The starting design is a 91-residue minibinder against a PEGA domain-containing protein from Chloroflexales. Its two helices and the loop between them all touch the target.

Target sequence: MESQSGQITISRNDERDIGIREVRVWIDAELVATLKYREQVTRSVAPGTHTVRVHNTLFGKQMEVDVAAGAHVHFSTANRSGCATSMIFLLGAGPIYIALERKEA

Starting design: NLMKLMKKMRKIIWKYLDLVSEAEQKKKAEEGEEVEEGEVYPDPILFALLAIFAPIYLYSLYRYVEKGESEEEVEKEFEKAIKKTAKEVLQ

Co-folded model of the target and the binder:
């Protein structure tokens, strides 16, 4: 029986996060959340392989994960300092880079 | 004042960058495009938009500072220009 779902949680609570801007979180082809600093999202998913993608407008990163029935997989995302250069400086936004890491269970 | 106008215009820039980014990412997801797992990738379309938005932003500041146009009028015309550019990219 494949009726039992798994869960994926993506949290944005890394201490190295610059604390500004949003991170859009996609699971497969669906936008599931737009995370501000210290927010998180949890989504029930079918067992099997899924793609978690984060994007902060300038950079993105994606990871594939296999979610077993009844399993709960955790990811951490952050807007980190990065090499975003002269045009962003003119517009007053700080340098922004992105992180996405799977947390160990 | 000038600082308030600058903040408002920067918010408009990011509003439309975010809208274009979301639409682009949705289209890529629907088309099944794959990015190599574990690698951070830049979005060149969004960086190109920043390059286009920068001179529009500077010209709007010129209109406010040098030509004395009202904060409200400059903001409205700025958003109109930014929105038009964003729509052209989304086509």
């Amino acid at each position: 029986m494949e009726s039992q779902s798994g869960q994926i949680t993506i949290s944005r609570n890394d201490e190295r996060d610059i604390g500004i801007r949003e991170v859009r979180v996609w699971i497969d082809a669906e936008l599931v959340a737009t995370l501000k600093y210290r927010e998180q999202v949890t989504r029930s998913v079918a067992p099997g392989t899924h793609t978690v993608r984060v994007h902060n407008t300038l950079f993105g990163k994606q990871m594939e994960v296999d979610v077993a029935a009844g399993a709960h997989v955790h990811f951490s995302t952050a807007n980190r300092s990065g090499c975003a250069t002269s045009m962003i400086f003119l517009l007053g936004a700080g340098p922004i880079y992105i992180a996405l890491e799977r947390k160990e269970a | 004042n000038l600082m308030k106008l600058m903040k408002k215009m920067r918010k408009i820039i990011w509003k439309y960058l975010d809208l274009v980014s979301e639409a682009e990412q949705k289209k890529k997801a629907e088309e099944g495009e794959e990015v190599e797992e574990g690698e951070v990738y830049p979005d060149p379309i969004l960086f190109a938009l920043l390059a286009i938005f920068a001179p529009i932003y500077l010209y709007s500041l010129y209109r406010y500072v040098e030509k004395g146009e009202s904060e409200e009028e400059v903001e409205k015309e700025f958003e109109k220009a930014i929105k038009k550019t964003a729509k052209e990219v989304l086509q």

Helix 1 runs from the target's L91 past T57 to R24 and W26. The loop lies along the target's strand from F59 to E64, and helix 2 meets hydrophobic target residues including L58, M87 and L91. All structures and binding effects here are computed, and nothing has been measured. Each variant is compared with the parent, meaning the best design so far, and mutations always refer to the binder.

## Variant 1: E34Q

E34Q performs about the same as the parent in silico. Neither side chain at this loop position keeps a steady hold on the target, which probably explains why the charge matters little. The parent stays.

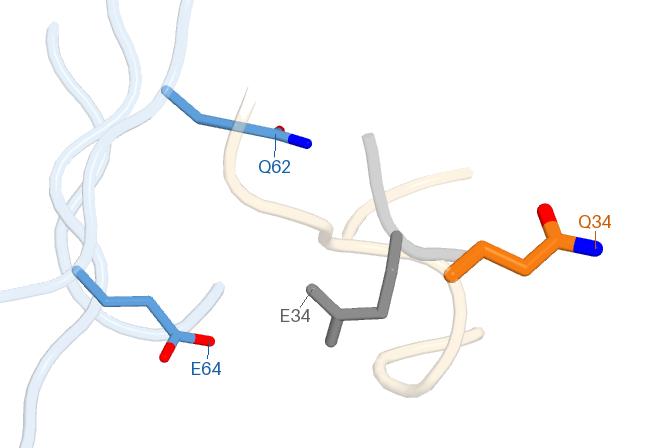
E34Q near target Q62 and E64, with the old side chain in gray, the new one in orange and target residues in blue. Dashes in these pictures mark polar contacts in a single prediction; the text follows the consensus of the predictions, so the two can differ.

## Variant 2: A51Q

With A51Q, predicted performance is essentially unchanged, and the mutation is dropped. The helix 2 alanine packs against target M87, while the polar glutamine finds no lasting partner. That small contact appears dispensable.

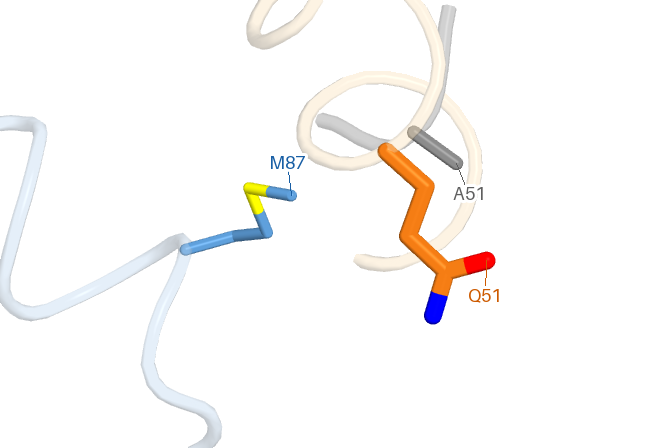
A51Q beside target M87.

## Variant 3: W14Y

W14Y underperforms in silico and is discarded. From helix 1, the tryptophan packs against target R21, T57, L58 and A93. With tyrosine, the complex cannot be placed reliably, suggesting that an aromatic ring alone is not enough.

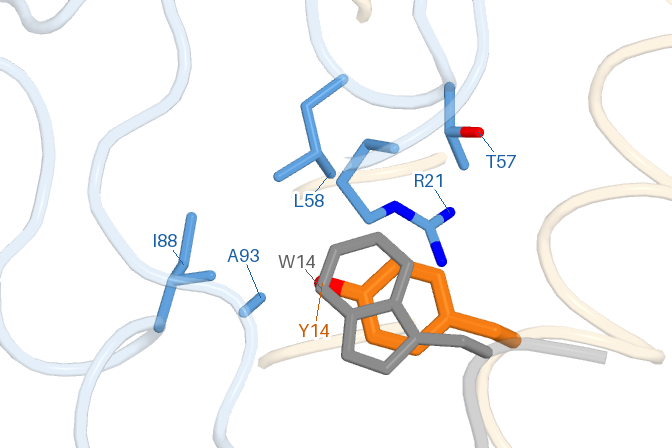
W14Y among target R21, T57, L58, I88 and A93.

## Variant 4: W14Q

W14Q also underperforms the parent in silico. Glutamine only grazes target R21 and G92, giving up the tryptophan's packing. Both substitutions point to a need for the broad indole surface, so W14 stays.

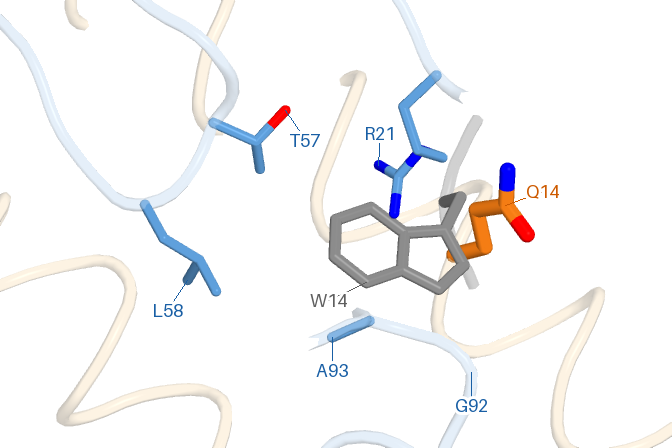
W14Q with target R21, T57, L58, G92 and A93.

## Variant 5: E22Y, G38D, Y41H

Together, E22Y, G38D and Y41H come out level with the parent in silico. On helix 1, Y22 keeps the contact with target R24 and adds W26. In the loop, D38 loses glycine's backbone hydrogen bond to target Q62. H41 retains the backbone bond to target G60 but loses tyrosine's packing on H55, G60 and K61. Gains and losses may cancel, and none of these mutations is kept.

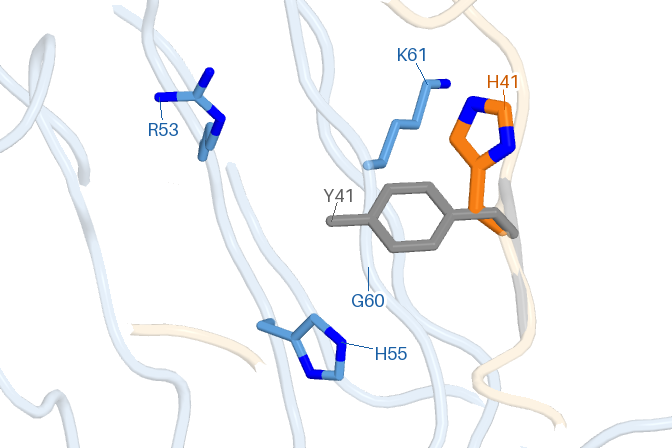
Y41H near target R53, H55, G60 and K61.

## Variant 6: E37H

E37H makes no real difference in silico. The loop glutamate packs on target M63, close to the like-charged E64. Histidine instead packs on and hydrogen-bonds to target Q62 and E64. The contacts look more favorable and do not explain the tie, and the parent stands.

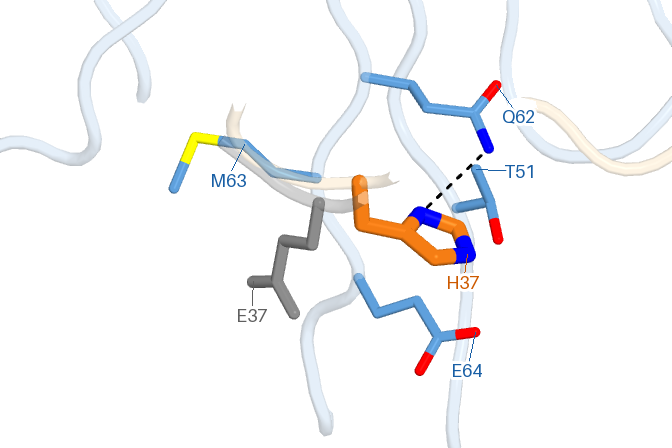
E37H with target T51, Q62, M63 and E64.

## Variant 7: R10Q, Q25E, E34V

The combination of R10Q, Q25E and E34V outperforms the parent in silico. On helix 1, E25 replaces glutamine's hydrogen bonding to target R53 with a salt bridge, while still contacting W26 and H55. Q10 keeps arginine's contact with target G92 but loses L91, and position 34 remains unengaged. The new charge pair is a plausible cause, though it is not tested alone. All three carry forward.

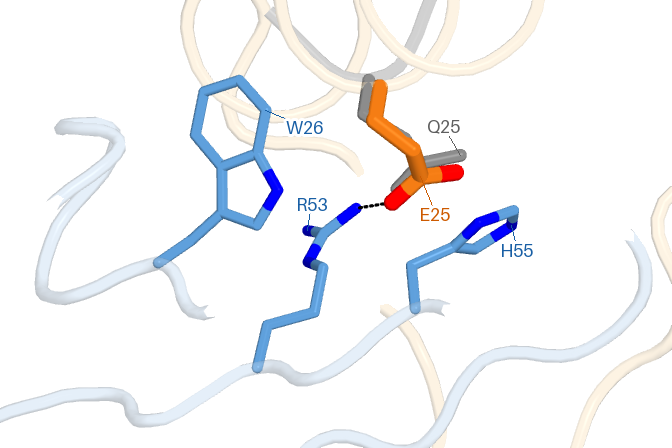
Q25E with target W26, R53 and H55.

## Variant 8: E22V

In silico, E22V outperforms the parent and takes its place. The glutamate packs on target R24 and L31 without forming a salt bridge. Valine keeps only R24, and the binder's E25 now packs on that arginine too. A compact neutral side chain may leave E25 more room, though the contacts do not settle the cause.

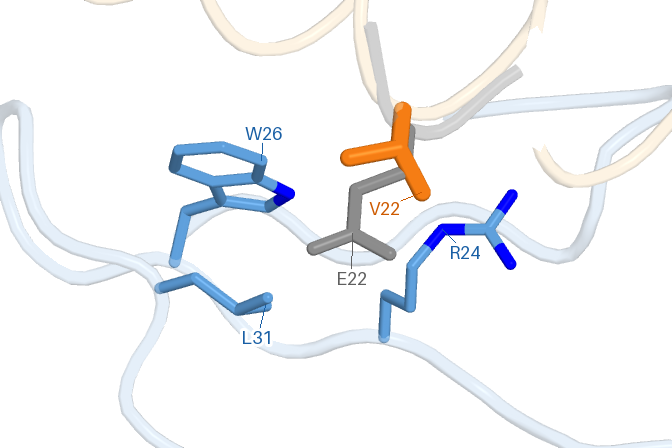
E22V beside target R24, W26 and L31.

## Variant 9: Y41S

Y41S underperforms by a wide margin in silico and is rejected. Tyrosine packs on target G60 and K61 and makes a backbone hydrogen bond to G60, whereas serine holds no steady contact. The binder's V40 takes over the G60 bond, and E25 switches its salt bridge from target R24 to R53. Since histidine kept the backbone bond in variant 5, a ring here may help hold the loop in register.

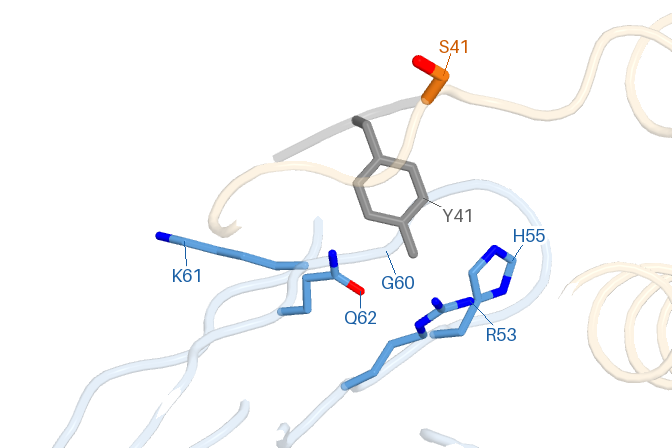
Y41S with target R53, H55, G60, K61 and Q62.

## Variant 10: E30D, E37L, L46T

Combining E30D, E37L and L46T gives a variant that outperforms in silico and becomes the parent. L37 packs on target Q62 and E64 without glutamate's like-charge pairing. On helix 2, where leucine only packed on target T57, T46 also hydrogen-bonds to its backbone and reaches L58. Position 30, on helix 1, has no steady contact either way. Credit cannot be divided, but the tie with E37H suggests that removing that charge is not sufficient.

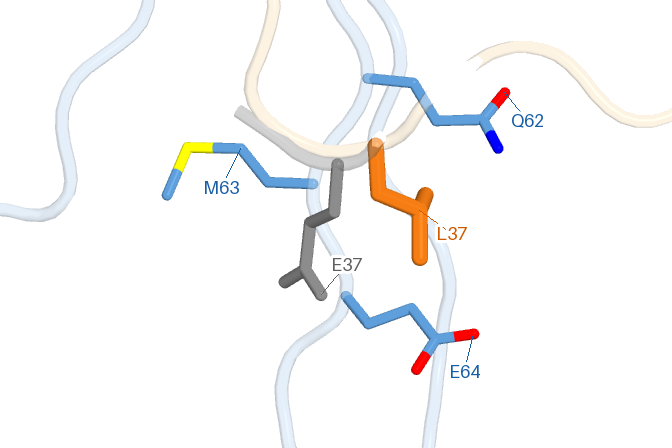
E37L against target Q62, M63 and E64.

## Variant 11: W14E, D18L, S21Q

W14E, D18L and S21Q together underperform severely in silico, so the parent is retained. No dependable binding arrangement emerges. In the parent, W14 packs on target R21, T57, L58, L91 and I96. D18 forms a salt bridge with target R21 and a hydrogen bond to T57, while S21 hydrogen-bonds to target R24. Losing the tryptophan probably contributes, given the earlier variants, and leucine cannot reproduce aspartate's polar bonds.

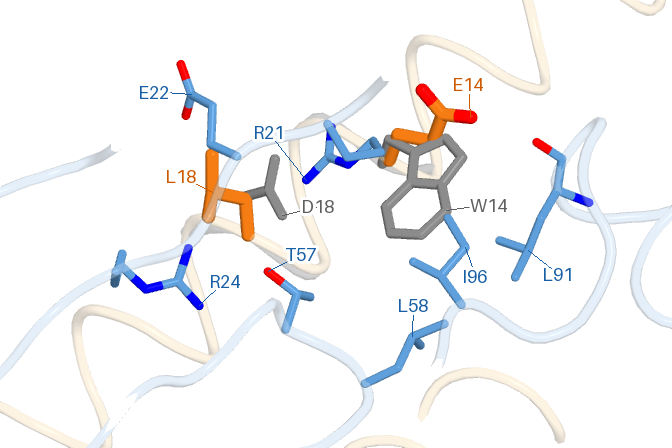
W14E and D18L overlaid on the parent's pose, near target R21, R24, T57, L58 and L91.

## Variant 12: L17A

L17A roughly matches the parent in silico and is not adopted. This helix 1 leucine only brushes target T57 and L91, and alanine still brushes T57, so there seems to be little to lose.

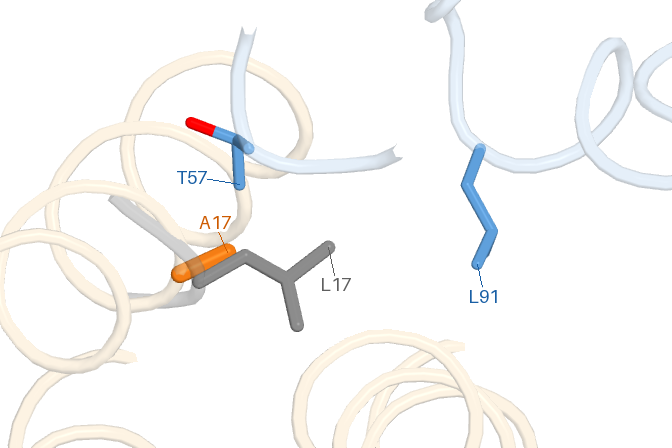
L17A near target T57 and L91.

## Variant 13: Q10V, V22W, A54Y

With Q10V, V22W and A54Y, the design greatly underperforms in silico and is set aside. Its position on the target is uncertain. The parent's Q10 hydrogen-bonds to the backbone of target F89, which a valine side chain cannot do. V22 rests on target R24 and helix 2's A54 on target L90, where large rings might crowd the interface. No single mutation can be blamed.

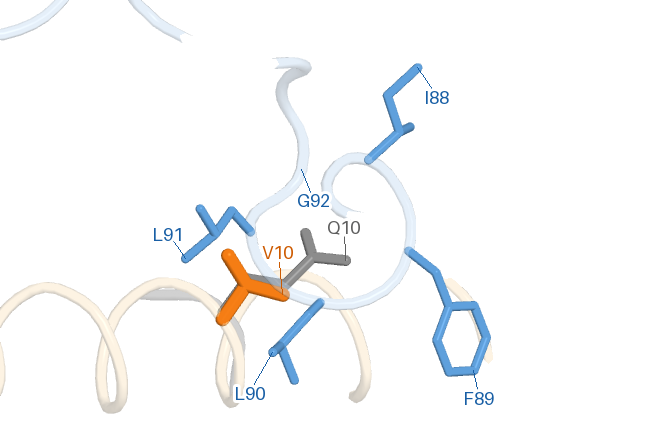
Q10V overlaid on the parent's pose, beside target I88, F89, L90, L91 and G92.

## Variant 14: S21Y, L37D, T46L

The set S21Y, L37D and T46L heavily underperforms in silico, and the parent stays. Again, no trustworthy placement is found. T46L removes the hydroxyl that bonds to target T57, and L37D returns an acid near target E64. Earlier parents tolerated leucine and an acid at those sites, so suspicion also falls on S21Y, which puts a bulky ring where serine fits against target R24 and T57.

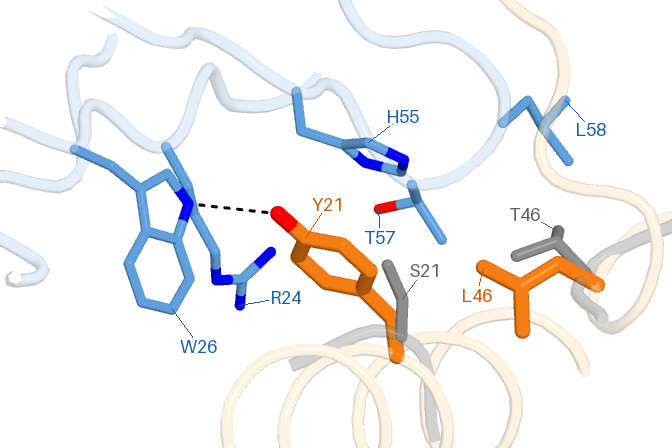
S21Y and T46L with target R24, W26, H55, T57 and L58.

## Variant 15: T46P

T46P underperforms in silico, so threonine remains. Proline still packs on target T57 but loses the hydrogen bond to its backbone and the contact with L58. The binder's F47 also loses target M87. This supports a role for the hydroxyl, although proline may disturb helix 2 as well.

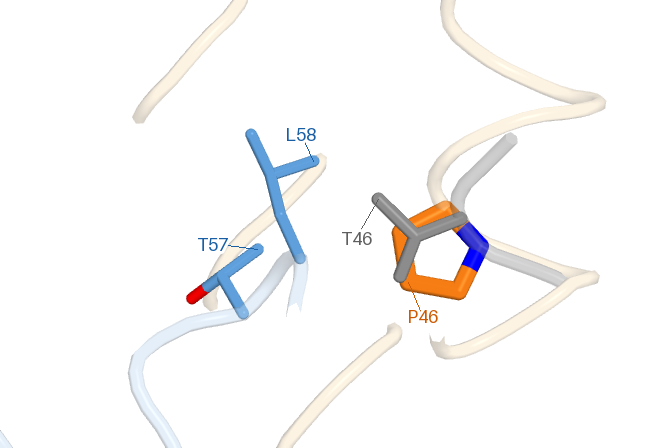
T46P beside target T57 and L58.

## Variant 16: L50I

L50I outperforms the parent in silico and is kept. The helix 2 leucine packs on target L91, while isoleucine only lightly touches target L58, M87, L90 and L91. Its branched shape may suit this hydrophobic patch, but the contacts do not clearly explain the gain.

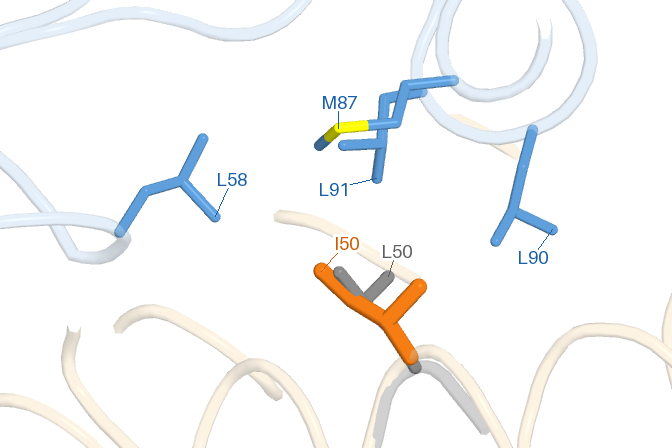
L50I among target L58, M87, L90 and L91.

## What the predictions favor

The best design is variant 16, carrying R10Q, E22V, Q25E, E30D, E34V, E37L, L46T and L50I. It far outperforms the starting design in silico, and its interface is predicted with confidence.

Final design: NLMKLMKKMQKIIWKYLDLVSVAEEKKKADEGEVVELGEVYPDPITFALIAIFAPIYLYSLYRYVEKGESEEEVEKEFEKAIKKTAKEVLQ

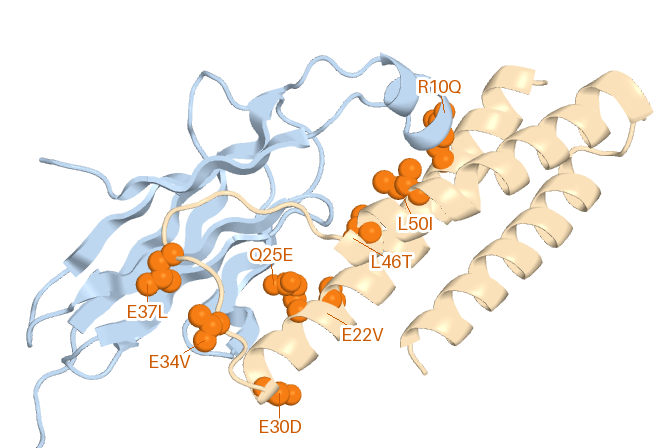
The final complex, with the target in pale blue, the binder in pale orange and side chains that differ from the start as orange spheres.

On helix 1, the predictions favor tryptophan at 14, against the target surface formed by R21, T57, L58 and L91, and a compact valine at 22. The modelled interface also pairs D18 and E25 with target R21 and R53, fits a small serine at 21, and bonds Q10 to the target F89 backbone, though none of these is tested alone.

The loop is predicted to do best with a ring at 41 and backbone pairing along target L58, G60 and Q62, with L37 as a neutral neighbor for target E64. On helix 2, the predictions favor threonine at 46 for the target T57 backbone and isoleucine at 50. Binder F47, A54, Y57, L58 and L61 supply nonpolar cover for target M87, F89 and L90.

Binder positions 17, 34 and 51 tolerate the changes tried. The clearest things to avoid are replacing W14, shrinking Y41 to serine and putting proline at 46. Large rings at 21 or 54 are also suspect, although that evidence comes only from combined mutations.